The binder covers a patch of helices, strands and connecting loops on its target, a nuclear transport factor 2 family protein from Pseudonocardiaceae (possibly just one domain of it). Every structure and shift in binding described here is computed, and none is measured.

Target sequence: MGMHSNEKVLRAALDAIAAGDQEALATVVADDLVVHVPGRSPLAGELHGRGVFGAKVRELTGGTLTIEAHDVLGSDDHAVGVYTMRVECPDRSFEWRHTNVYHIRDGKIVETWQNPFEQDAFDDFFS

The starting design, an 87-residue minibinder: RRPRYNLFGYFLPPDQEELAQRLAKRLRELVKATEDDPAADEPLAAEMRRILDEALAPLAKSEKEAAWLKRQADRNVETLIDLKRRR

Predicted complex (target, then binder):
């Protein structure tokens, strides 16, 4: 079965992140990316910039973010990633289920909505 | 087995951005040099671990942080090998 072009965009972005390939990432993610984070944690609200979510997680926790992708889907204007996410710090860790919705324009991710399944636990960990 | 994506460049402090980019580029070059040879995966993984261990060891401020950095390096190597095998 053929893969939707926007599924390919999201897969390329995830691969670039995993490889630390900023040049590849810039081809599929807008430099002024808008990130929406729900809840009441210090991450919540509207964040701006390619890579800002991961950078803010690092700033708040001192840890690393790992994404395990269970499914990646794409359609004409969007992609969806179904994830298990994990933050690991030297002294603590947190793992949660997560879905991202991505808005894609002209082959680039321009906007994303972060959706933790366990919102209260997410807010508590990052607070 | 589901793909894992480690945010390699994001686990270093922001003032280490240039180091993170140089390490990532060096590792990607090693992966590309062996991209058609699965028999090279074991020596490649060992070399990438050696490179990361050497670069990251000075950054650890405690034994606990050193162990954590080694785990992040190992995960990053596993991720790059998995990416290589998928492509």

Each round changes the working design, the best binder so far. Residues are the binder's unless marked as the target's.

## Round 1

Q: Is the Pro3→Lys/Arg28→Gln variant predicted to bind worse than the starting design?

A: Yes, worse. Arg28, in the first helix, forms a salt bridge with target Asp21 and a hydrogen bond to target Gly20's backbone. Shorter, neutral glutamine makes neither. Lys3 keeps the loop's backbone bond to target Ala69 but brings a like charge near target Arg11. Either change could be costly, and both are dropped.

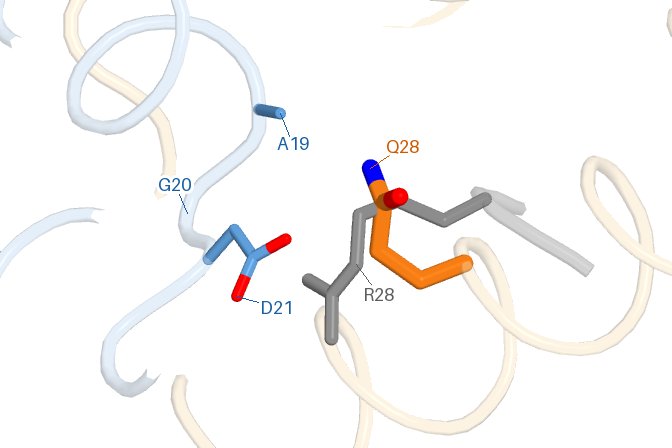
Arg28→Gln beside target Ala19, Gly20 and Asp21, with the old side chain gray, the new one orange and target residues blue. These views use one predicted model apiece and draw its polar contacts as dashes; a bond that most other predictions lack is treated as absent in the text.

## Round 2

Q: Better, worse or tied: what is the prediction for Tyr5→Asp/Arg28→Lys?

A: Worse. Tyr5, on the binder's strand, rests against target Leu14, Asp15, Ala18 and Ile67, and hydrogen-bonds to target Asp15 and Ile67's backbone. Aspartate, probably ill suited to this greasy spot with its acidic neighbour, loses these contacts, and the pose shifts. Lys28 still pairs with target Asp21 but lacks the bond to target Gly20.

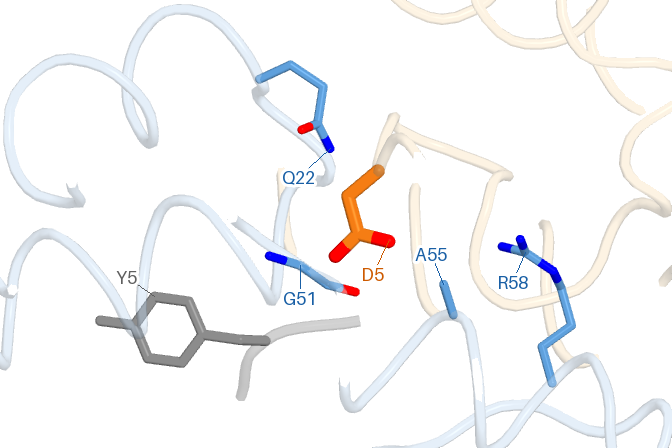
Tyr5→Asp near target Gln22, Gly51, Ala55 and Arg58, with the old binder laid onto the new pose.

## Round 3

Q: Does Tyr5→Phe/Asn76→Ser make this a better binder in the model?

A: No, a worse one. Phe5 leaves tyrosine's site, and Arg2 loses contacts with target Glu68, Ala69 and His70. The missing hydroxyl may be what holds the ring by target Asp15. However, Ser76 in the third helix also gives up asparagine's faint contact with target Ala18.

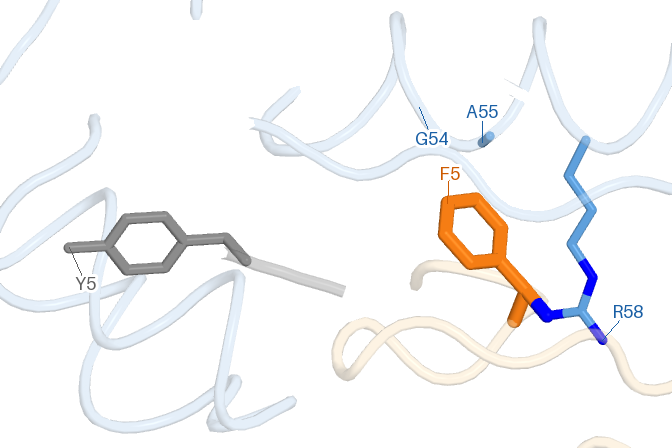
Tyr5→Phe near target Gly54, Ala55 and Arg58, with the old binder laid onto the new pose.

## Round 4

Q: Is predicted binding diminished by Trp68→Lys/Leu80→Phe?

A: Yes, greatly, and the binder can no longer be placed reliably. In the third helix, Trp68 spreads over target Gly63, Thr64 and Glu88 through Pro90, while Leu80 meets target Ala19. Lysine probably cannot replace that broad ring, and phenylalanine may crowd its site. The starting design remains the working design.

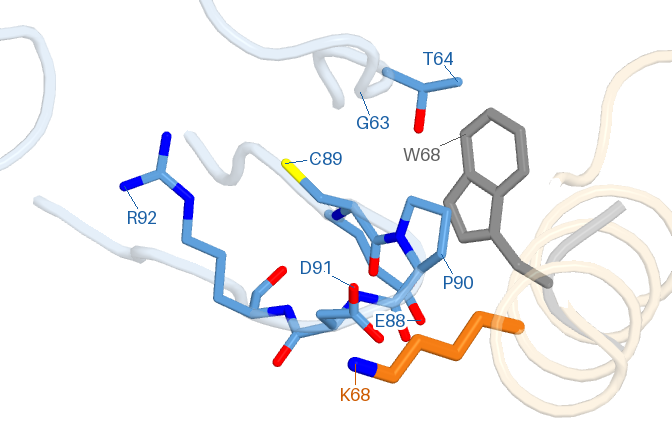
Trp68→Lys by target Gly63, Thr64 and Glu88 through Arg92, with the variant laid onto the earlier pose.

## Round 5

Q: Is Leu7→Phe/Leu12→Phe expected to bind worse than the working design?

A: No, better, and both changes carry forward. In the loop after the strand, Phe7 keeps leucine's contacts with target Ile17 and Leu65 and also reaches target Ile67, suggesting that a ring fills this hydrophobic hollow more fully. Position 12, which only grazed target Arg58, now bonds to it through the backbone. Either could account for the gain.

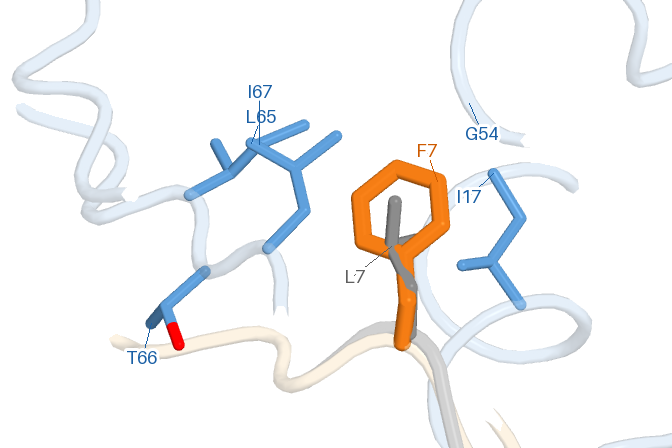
Leu7→Phe among target Ile17, Gly54, Leu65, Thr66 and Ile67.

## Round 6

Q: Does Gly9→Phe/Glu17→Pro come out better, worse or tied in predicted binding?

A: Better, and it becomes the working design. Neither position holds a steady target contact before or after, so the effect may be indirect: replacing glycine could stiffen the loop, and proline could steady the start of the first helix. Phe7 gains target Ala18 and Tyr10 gains target Ile17, while Phe8 trades target Ile17, Ala19 and Gly20 for Thr64.

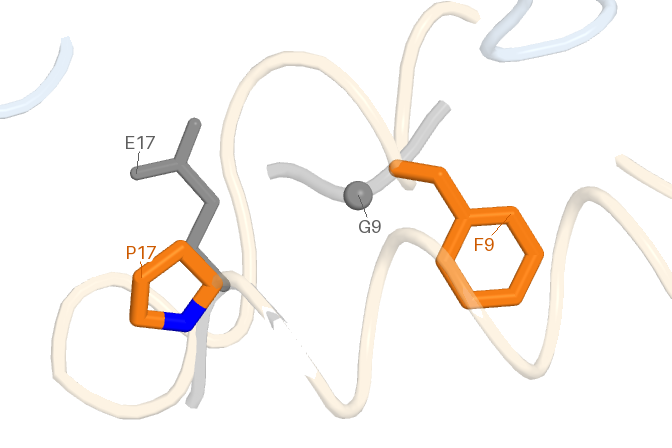
Gly9→Phe and Glu17→Pro, with no target residue close enough to draw.

## Round 7

Q: Does Arg22→Ala/Ala33→Glu improve predicted binding?

A: No, it weakens it. Both positions lie in the first helix, without steady target contact in either form. Elsewhere Tyr10 slips off target Gly51, Asn76 loses a hydrogen bond to target Ala18's backbone, and Leu83 gains target Ala18 and Ala19. The contacts offer no clear cause.

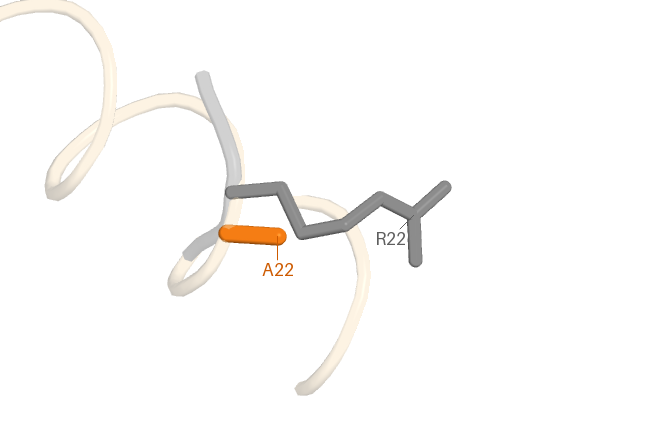
Arg22→Ala, with no target residue near enough to show.

## Round 8

Q: Is modelled binding diminished in the Ile51→Val/Lys70→Arg variant?

A: Yes, diminished. These conservative changes, in the second and third helices, involve no steady target contact. Asn76 again loses its bond to target Ala18, but the contacts do not reveal why.

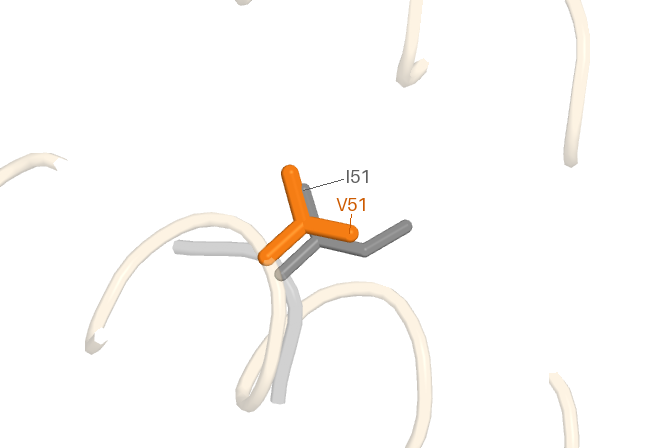
Ile51→Val, with no target residue within drawing range.

## Round 9

Q: Is Phe8→Leu/Leu80→Glu predicted to bind worse than the working design?

A: Yes, worse. Phe8 lies against target Thr64, which the smaller leucine only brushes. Glu80 largely loses leucine's contact with target Ala19, and a carboxylate is probably a poor partner for that methyl group. The Asn76 bond to target Ala18 also disappears.

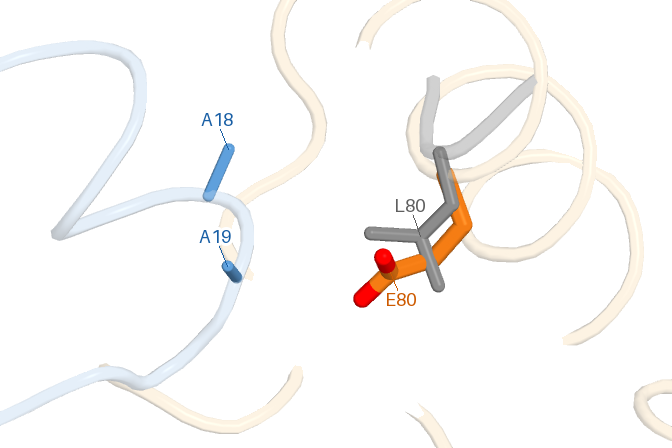
Leu80→Glu beside target Ala18 and Ala19.

## Round 10

Q: Better, worse or tied: where does the model put Tyr5→Phe/Phe12→Val?

A: Far worse, with no dependable pose. Phe5 lacks the hydroxyl suited to bonding with target Asp15, as in round 3. Phe12 now only skims target Thr64, though branched valine might disturb the loop's shape. Their effects cannot be separated.

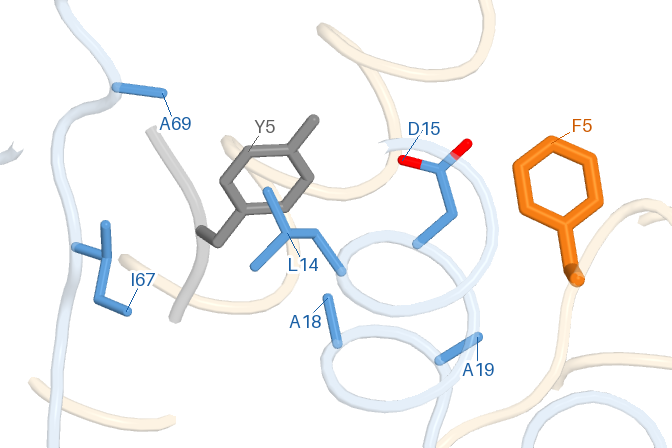
Tyr5→Phe by target Leu14, Asp15, Ala18 and Ile67, with the variant laid onto the earlier pose.

## Round 11

Q: Is Tyr10→Trp/Leu83→Met expected to make a better binder?

A: No, a worse one. Tyr10 sits in the loop against target Ile17, Gly51 and Gly54, hydrogen-bonding to target Gly51 and Arg58. Tryptophan, perhaps too bulky to nestle against the glycines, keeps target Ile17 but turns toward target Gln22 and Leu25. Phe7 and Phe11 also lose some packing. Met83 touches target Asp15 as leucine does, so position 10 is the likelier cause.

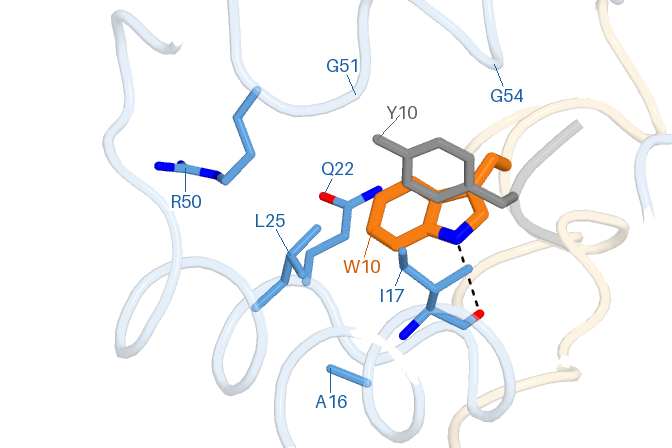
Tyr10→Trp among target Ile17, Gln22, Leu25, Gly51 and Gly54.

## Round 12

Q: Does Tyr5→Asp/Pro14→Gly diminish computed binding?

A: Yes, sharply, and the pose becomes uncertain. Aspartate removes the ring that covers target Leu14 and Ala18, and could repel target Asp15. Glycine removes Pro14's ring, which leans on target Arg58, and may also loosen the loop.

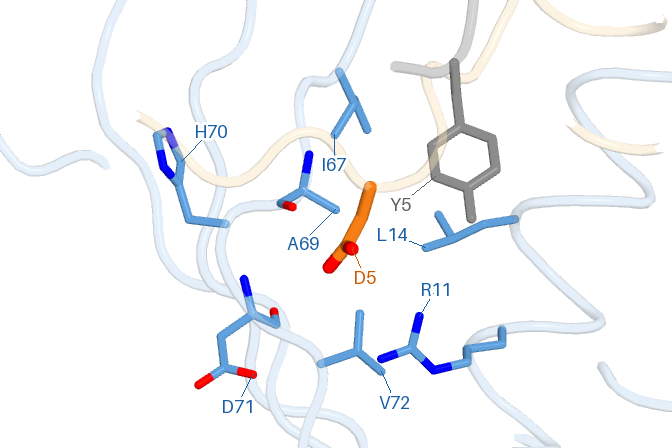
Tyr5→Asp near target Arg11, Leu14, Ile67 and Ala69, with the variant laid onto the earlier pose.

## Round 13

Q: Is Phe8→Ile/Phe11→Arg a worse binder than the working design, as modelled?

A: Yes, far worse. The loop's Phe11 nestles among target Gly54, Val57, Arg58, Thr64 and Leu65. Arginine keeps the backbone bond to target Arg58 but abandons most of that packing and sets its positive charge beside the target's. This plausibly drives the loss, although Ile8 also has little hold on target Thr64.

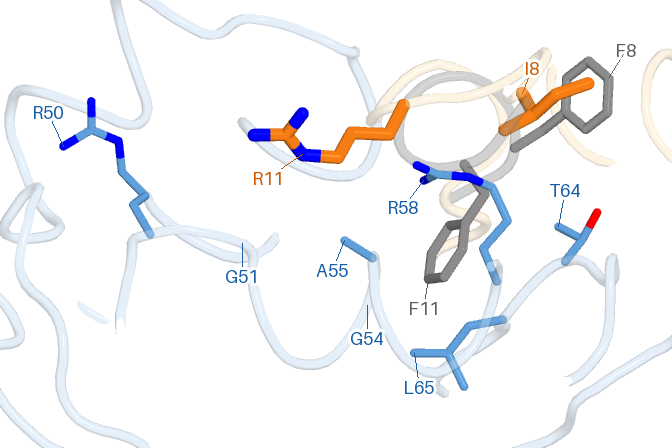
Phe11→Arg and Phe8→Ile near target Gly54, Ala55, Arg58, Thr64 and Leu65.

## Round 14

Q: Is the prediction for Phe8→Leu/Glu65→Tyr better, worse or a tie?

A: Worse. Tyr65, in the third helix, settles against target Pro90, which glutamate scarcely reaches. But Leu8 leaves target Thr64, and Phe7, Tyr10 and Phe11 each lose some packing. The ring at position 8 may help organize the loop, which would also fit rounds 9 and 13.

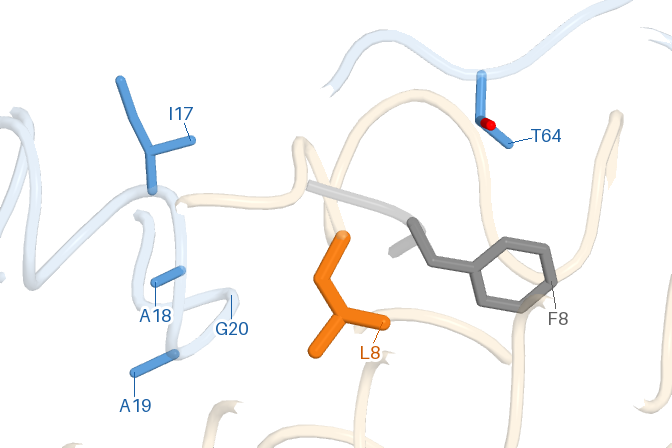
Phe8→Leu near target Ile17, Ala18, Ala19, Gly20 and Thr64.

## Round 15

Q: Does Phe7→Tyr/Arg28→Asn make a better binder, by prediction?

A: No, a much worse one. Tyr7 shifts toward target Leu14, losing target Ile17 and Leu65, including the backbone bond to the latter. Its hydroxyl may not suit the nonpolar hollow. Asn28 still bonds to target Ala19's backbone but loses target Gly20 and the salt bridge to target Asp21.

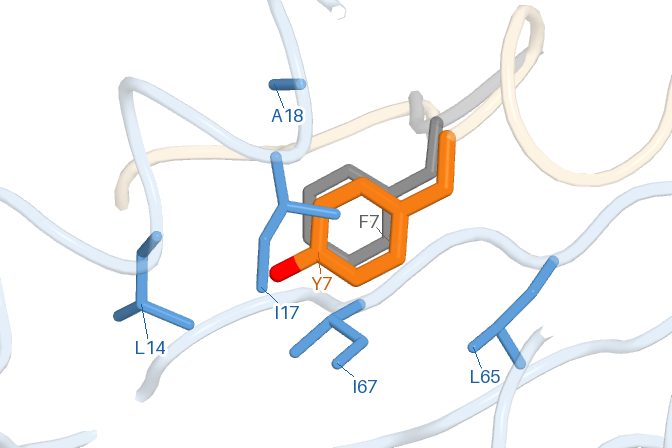
Phe7→Tyr among target Leu14, Ile17, Ala18, Leu65 and Ile67.

## Round 16

Q: Is expected binding diminished in the Arg28→Met/Arg71→Met variant?

A: Yes, greatly. Met28 touches target Ala19 but makes none of arginine's polar bonds. Met71, in the third helix, forfeits the salt bridge to target Glu88. Methionine is long but uncharged, which probably leaves both acidic sites less well matched.

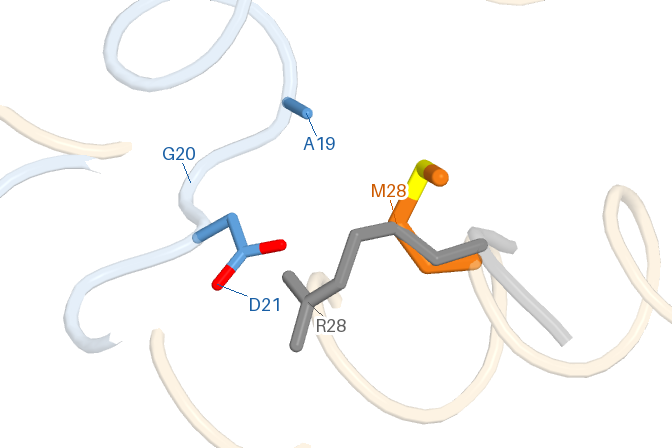
Arg28→Met beside target Ala19, Gly20 and Asp21.

## What the target wants

The best design overall comes from round 6 and carries Leu7→Phe/Gly9→Phe/Leu12→Phe/Glu17→Pro. It is predicted to bind far better than the start, with a confidently modelled interface.

Final sequence: RRPRYNFFFYFFPPDQPELAQRLAKRLRELVKATEDDPAADEPLAAEMRRILDEALAPLAKSEKEAAWLKRQADRNVETLIDLKRRR

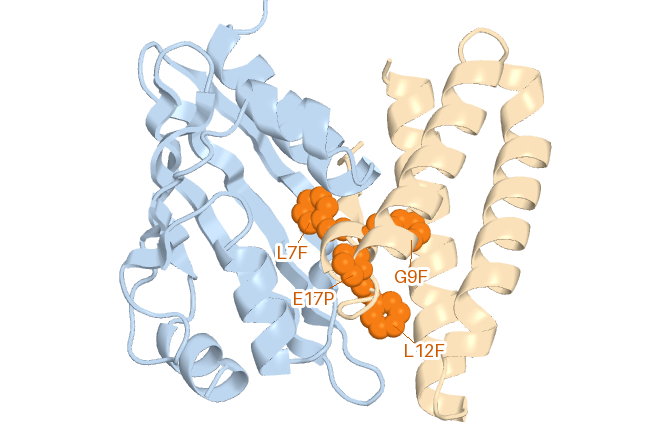
The final complex, with the target pale blue, the binder pale orange and side chains that differ from the start as orange spheres.

Because changes come in pairs, each position's role is inferred. The predictions favor an aromatic strand and loop, held by backbone bonds to target Leu65, Ile67 and Ala69. Tyr5 offers both a ring and a hydrogen bond to target Asp15, and Tyr10 fits against target Gly51 and Gly54. Phenylalanine suits position 7 by target Ile17 and Ile67, position 8 on target Thr64, and position 11 by target Val57 and Leu65. Phe9, Phe12 and Pro17 may help by shaping the binder.

On the helices, the predictions favor broad Trp68 over target Pro90, nonpolar Leu80 against target Ala19, and arginines at 28 and 71 facing target Asp21 and Glu88. They disfavor removing those charges, putting charged side chains at 5, 11, 68 or 80, and adding a hydroxyl at 7 or bulk at 10. Even changes away from the interface can weaken predicted binding.